User: Which surface of NosJ, from Actinomycetes, does this nanobody cover?

Target: MTSQRTTPRTPDGVPDLQEELAGLLQEDDPRRRLDSLETVVVLSYFARQAPGRTLPELPDAPRTIEGWVTWADQRSSAS

Starting nanobody: QVQLQESGGGLVQAGGSLRLSCAASGNIAFFSNYGWYRQAPGKEREFVAAISGLGITAYADSVKGRFTISRDNAKNTVYLQMNSLKPEDTAVYYCASNNNKYWGQGTQVTVSS

Predicted structure:
């Protein structure tokens, strides 16, 4: 891919994934361990965004905001 | 490998409308933000519109009320509806995703008076 980046991040107030999850959960620390209810909220967020994509089952789901961001990045690179 | 492909550009008279599409191929992170940028000859690339995973939108002042960004998650596609086009909207329009990590190759929009 030919990169034409002249600006570093999405400007003008739209959040990235980490910021969106932080707002959704009202959680400022991306490394805090999420409880089961919070994890279901994140699963529901991803289910709405990607109909038909495979999501982790609850026991195997990431348990931090940072973990979810890494999970999403890895899926964008998977075949 | 993620690829973004813009389409829908062309020549249109002032006051007309166009709809741009940005189709993502490969396993892009579906839950991230997308943006539209444009670059006119001799000018720096400028922000046009953006949309978050939850559908929060933002627009440059020069396009507010005329352009609408939307997304179709089932099709991995983002749209830019451009109404009331002006000659100053003439530019190559670029789609970007995931905090501007991935970029398309651009589609030319030319608005004649």
């Amino acid at each position: 891919m030919t990169s034409q980046r002249t600006t570093p991040r999405t400007p003008d107030g739209v959040p990235d994934l980490q910021e969106e999850l932080a707002g959704l959960l009202q959680e400022d620390d991306p490394r805090r361990r999420l409880d089961s209810l919070e994890t279901v909220v994140v699963l529901s967020y991803f289910a709405r965004q990607a109909p038909g994509r495979t999501l982790p089952e609850l026991p195997d789901a990431p348990r931090t905001i940072e973990g979810w961001v890494t999970w999403a990045d890895q899926r964008s690179s998977a075949s | 490998q993620v690829q973004l492909q813009e389409s829908g550009g062309g020549l249109v008279q002032a006051g007309g409308s166009l709809r741009l599409s940005c189709a993502a191929s490969g396993n892009i992170a579906f839950f991230s933000n997308y943006g539209w940028y444009r670059q006119a000859p001799g000018k720096e690339r400028e922000f046009v519109a953006a949309i978050s995973g939850l559908g929060i939108t933002a627009y440059a002042d020069s396009v507010k009320g005329r352009f609408t960004i939307s997304r179709d998650n089932a099709k991995n596609t983002v749209y830019l509806q451009m109404n009331s086009l002006k000659p100053e909207d003439t530019a190559v329009y670029y789609c970007a995703s995931n905090n501007n990590k991935y970029w398309g190759q651009g589609t030319q929009v030319t608005v004649s008076s």

Model: It covers the target's early loop from P11 to P15, helical E20, Y45 and Q49, neighbouring A50, and the C-terminal end around S76. Numbering is sequential along each chain, without an antibody scheme. All structures and binding effects here are computed, and none is measured.

User: Claim: the variant with F to I at position 30 and T to D at position 57 binds better than the parent, our best design so far. Agree or disagree?

Model: Disagree; predicted binding is worse. In CDR1, F30 rests against target A50, while CDR2's T57 only grazes target V14. Losing the ring may matter, but the variant has no reliable pose to show it.

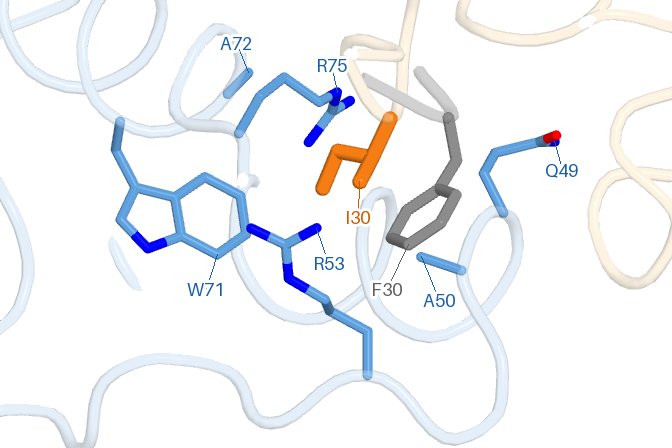
F to I at position 30 near target Q49, A50 and W71, with old side chains gray, new ones orange and target residues blue. These views use one predicted model apiece and draw its polar contacts as dashes; some don't hold up in repeat predictions, and the text doesn't count them.

User: Suppose we introduce S to D at position 52 and Y to F at position 102. What happens?

Model: Predicted binding weakens greatly, leaving the pose uncertain. CDR2's S52 hydrogen-bonds to target E20, which an aspartate would probably repel. CDR3's Y102 has little contact to lose.

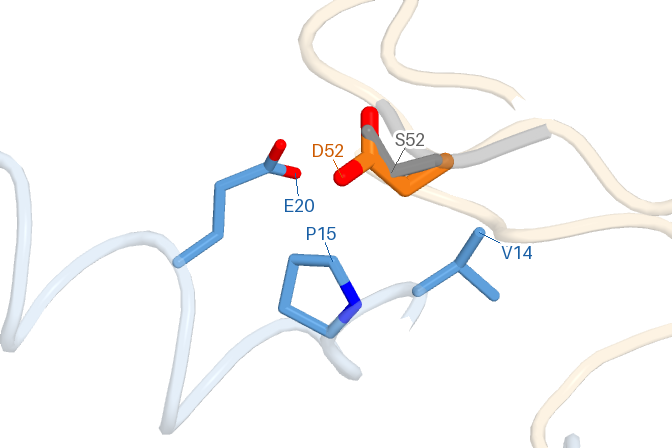
S to D at position 52, overlaid on the parent's pose, near target P15 and E20.

User: Do A to V at position 50 and G to S at position 53 favour binding?

Model: They strongly disfavour it in the prediction. In CDR2, A50 touches target V14 and G53's backbone bonds to target E20. A side chain at 53 might crowd that spot, though no dependable pose emerges.

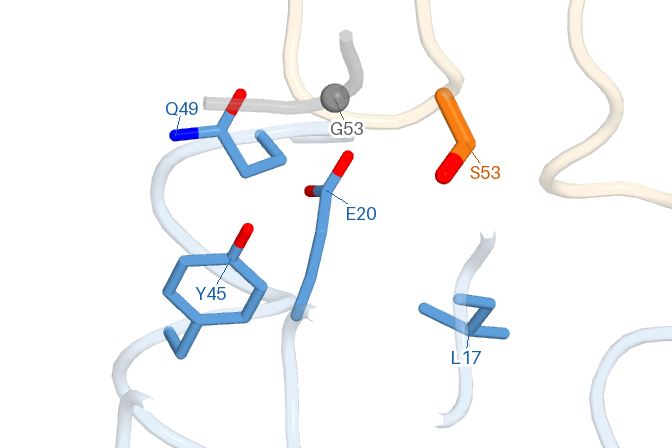
G to S at position 53 near target E20, Y45 and Q49.

User: Is F to N at position 31 with N to G at position 100 a predicted improvement?

Model: No, roughly equal, so the parent stays. These CDR1 and CDR3 positions only brush the target before and after, near its Q49 and T7 respectively, which may explain the tolerance.

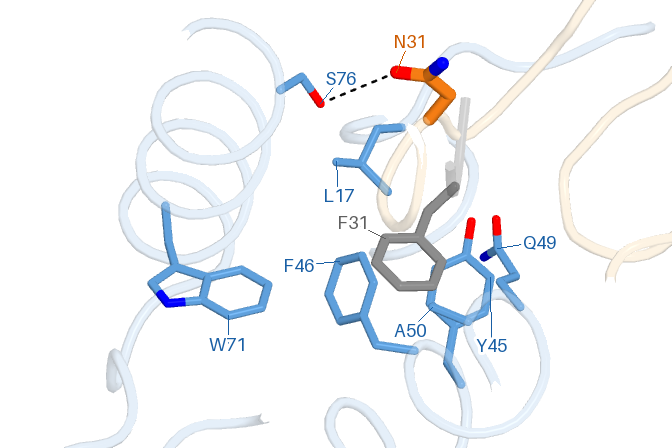
F to N at position 31 near target Q49 and S76.

User: Do S to Y at position 52 and N to L at position 99 weaken or strengthen binding?

Model: They weaken predicted binding sharply, with no trustworthy pose. Tyrosine may not fit where serine sits between target P15 and E20. CDR3's N99 makes only glancing contacts in the parent.

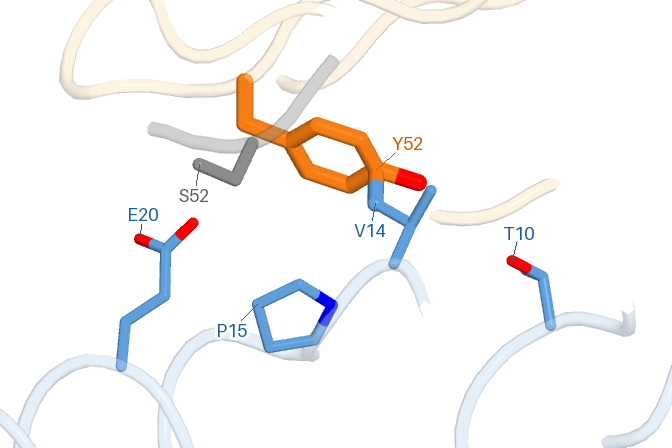
S to Y at position 52 near target P15 and E20.

User: Claim: N to D at position 27 with L to I at position 54 beats the parent. Agree or disagree?

Model: Disagree; modelled binding is worse and the pose unresolved. CDR1's N27 hydrogen-bonds to the backbone of target S76 and A78, and aspartate lacks its side-chain donor. CDR2's L54 lies against target E20 and Y45, where isoleucine's branching may fit poorly.

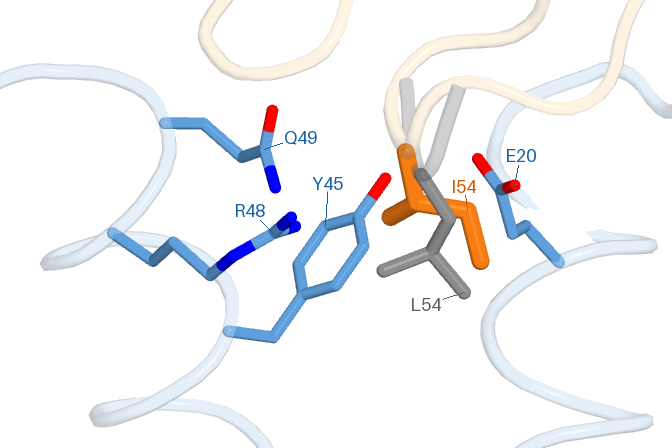
L to I at position 54, overlaid on the parent's pose, near target E20 and Y45.

User: Suppose we introduce A to F at position 29 and A to K at position 58. What happens?

Model: Binding is predicted to improve, and this becomes the parent. In CDR1, alanine scarcely reaches the target, whereas F29 settles against target Q49 and A50, plausibly burying more surface. CDR2's K58 still only skims the loop around target D12.

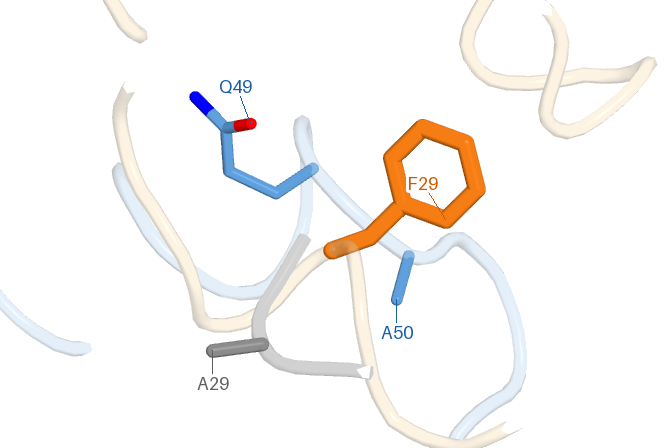
A to F at position 29 near target Q49 and A50, with the old binder overlaid on the new pose.

User: Do S to W at position 32 and L to I at position 54 favour binding?

Model: They heavily disfavour predicted binding, and no clear pose forms. CDR1's S32 gives up a side chain that hydrogen-bonds to target L17's backbone. Isoleucine at 54 again accompanies a decline, making it a suspect, though never tested alone.

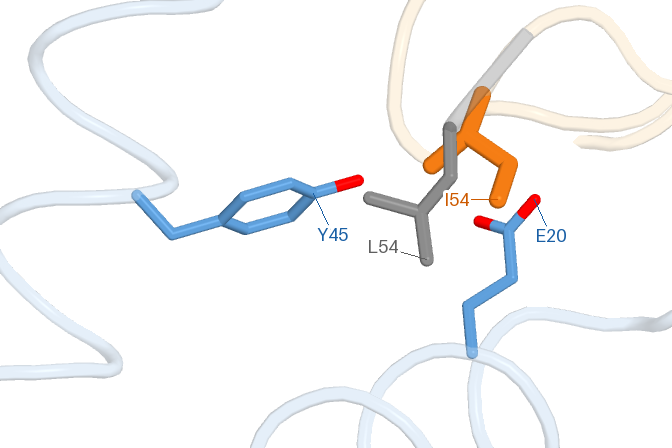
L to I at position 54 near target E20 and Y45.

User: Is N to K at position 33 with L to S at position 54 a predicted improvement?

Model: No, a step backward. CDR1's K33 trades a hydrogen bond to target P15 for one to V14 and a salt bridge with D12. Binder S54 bonds to target E20 but loses leucine's contact with Y45, and the pose shifts. The polar gains apparently fail to compensate.

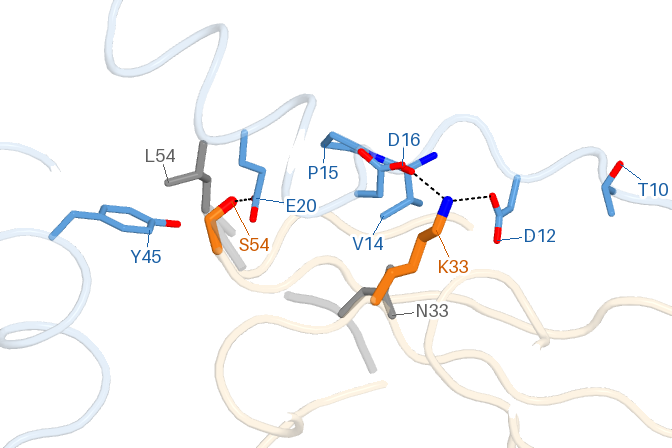
N to K at position 33 and L to S at position 54 near target D12, E20 and Y45.

User: Do N to D at position 99 and Y to F at position 102 weaken or strengthen binding?

Model: Neither; predicted binding is steady, and the parent stays. Position 99 moves from target R9 and T10 to D16 and L17. Binder F102 loses tyrosine's hydrogen bonds to target S76 but still leans on it, so the hydroxyl seems dispensable here.

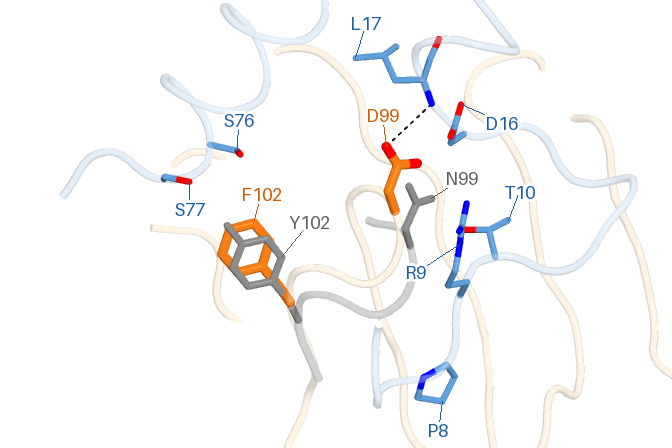
N to D at position 99 and Y to F at position 102 near target R9, D16 and S76.

User: Claim: S to W at position 32 with A to F at position 50 beats the parent. Agree or disagree?

Model: Agree; predicted binding is far better, making this the parent. Serine at 32 contacts target L17, while tryptophan spans L17, Y45 and A72. Phenylalanine at 50 extends coverage from target V14 to P15. Both rings plausibly bury nonpolar surface, and W32's earlier poor showing may reflect its partner mutation.

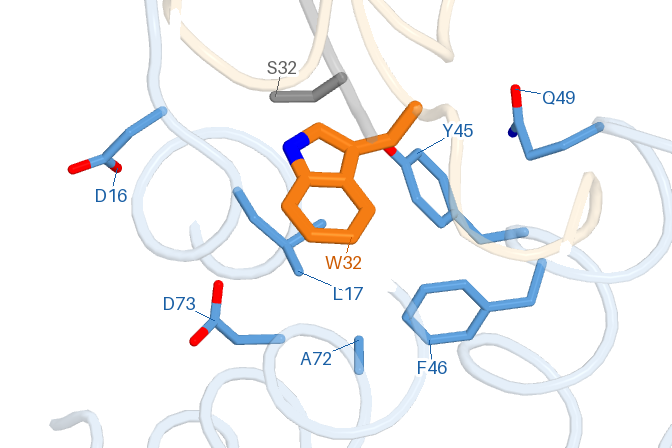
S to W at position 32 near target L17, Y45 and A72.

User: Suppose we introduce I to V at position 28 and K to A at position 101. What happens?

Model: Predicted binding weakens. CDR1's I28 lies against target A50 and R53, while the shorter valine just grazes R53. In CDR3, alanine forfeits K101's salt bridge with target D73 and hydrogen bond to S77. Either loss could be responsible.

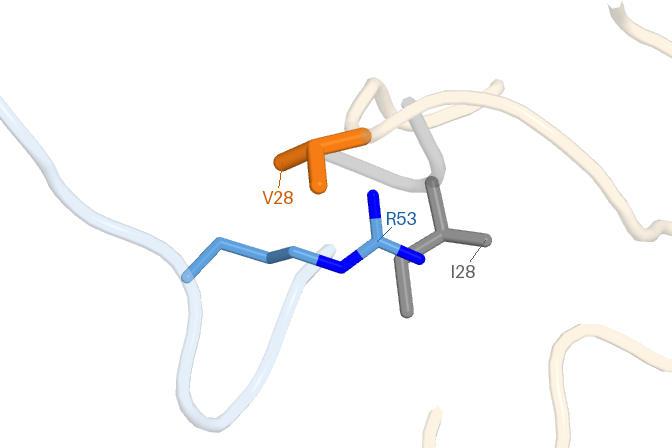
I to V at position 28 near target R53, with the old binder overlaid on the new pose.

User: Do F to L at position 29 and F to K at position 31 favour binding?

Model: They favour it in the prediction, and both carry forward. Binder L29 keeps target A47, A50, R53 and L55 but releases T54 and P56, and position 31 stays peripheral. These contacts don't explain the gain, though binder F30 and W32 now both reach target F46.

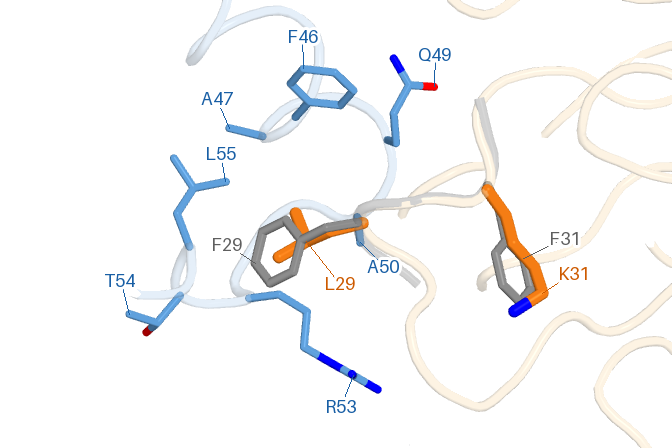
F to L at position 29 and F to K at position 31 near target A47, Q49 and L55.

User: Is L to F at position 54 with K to D at position 58 a predicted improvement?

Model: No, a large step backward, without a credible pose. A ring may be too bulky against target E20 and Y45. Binder K58 now rests on target V14, and aspartate would bring negative charge near target D12.

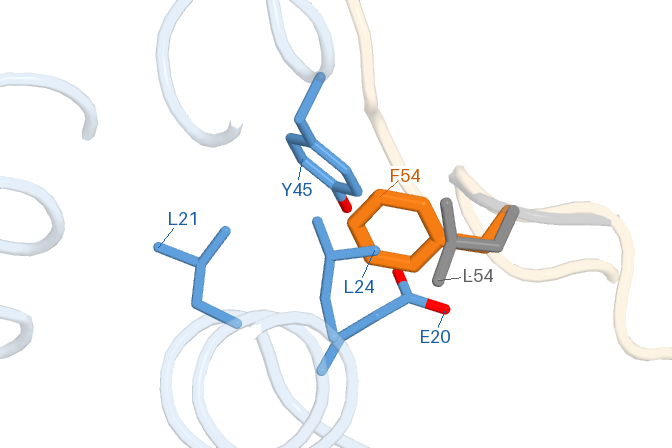
L to F at position 54, overlaid on the parent's pose, near target E20 and Y45.

User: Do F to I at position 50 and L to Y at position 54 weaken or strengthen binding?

Model: They greatly weaken modelled binding, and the pose is undetermined. The variant removes the ring covering target V14 and P15 and again replaces the leucine beside target Y45, so either could contribute.

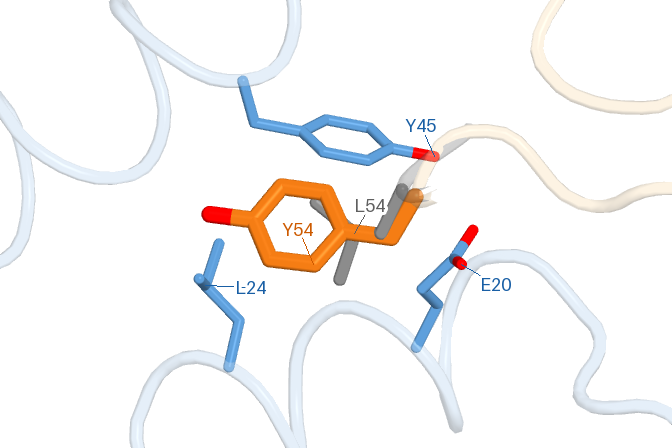
L to Y at position 54 near target E20, L24 and Y45.

User: Claim: G to W at position 53 with N to R at position 99 beats the parent. Agree or disagree?

Model: Disagree; predicted binding is far worse, with no settled pose. Binder G53's backbone bonds to target E20 and Q49, probably leaving no room for tryptophan. Arginine could also disrupt N99's hydrogen bond to target P15.

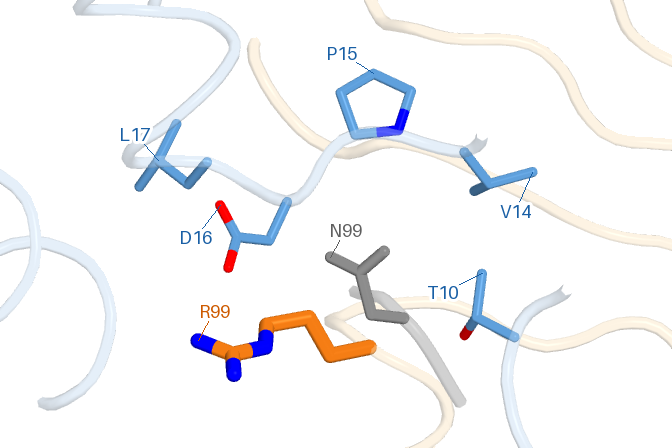
N to R at position 99, overlaid on the parent's pose, near target P15 and D16.

User: Suppose we introduce L to R at position 29 and F to G at position 50. What happens?

Model: Predicted binding weakens greatly, and the pose shifts. Binder R29 leaves leucine's largely nonpolar site and, despite a backbone bond to target R53, sits near the like charge of target R75. Glycine at 50 loses target P15 and hardly reaches V14.

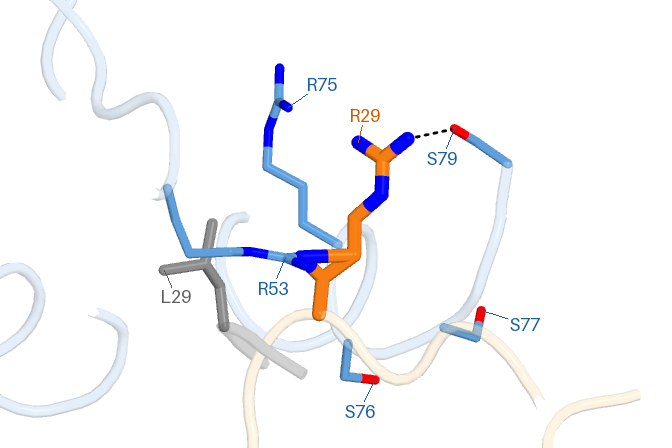
L to R at position 29 near target R53 and R75, with the old binder overlaid on the new pose.

User: Which design is best overall, and what does this target want?

Model: The best carries L29, K31, W32, F50 and K58, and is predicted to bind far better than the start, with a confidently modelled interface.

Final nanobody: QVQLQESGGGLVQAGGSLRLSCAASGNILFKWNYGWYRQAPGKEREFVAFISGLGITKYADSVKGRFTISRDNAKNTVYLQMNSLKPEDTAVYYCASNNNKYWGQGTQVTVSS

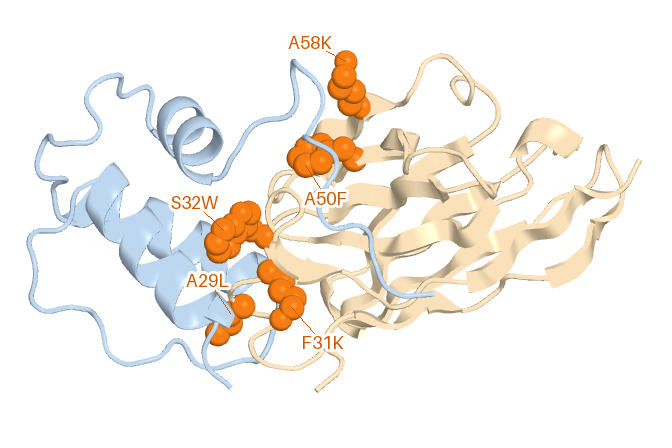
The final complex, with the target pale blue, the binder pale orange and side chains that differ from the start as orange spheres.

The predictions favour hydrophobic side chains at binder positions 28 to 30, against the target's A47 to P56 stretch, with tryptophan at 32 against target L17, Y45 and F46, and phenylalanine at 50 over target V14 and P15. Around target E20, they favour keeping binder S52, G53 and L54, since every variant altering these fares worse. Binder N27 and K101 supply polar contacts to the target's C-terminal end, while position 31 tolerates polar replacements.

They argue against bulk at 52 and 53, negative charge near target E20, arginine at 29, and shrinking 28 or 50. Because all mutations come in pairs, each single-position preference remains an inference.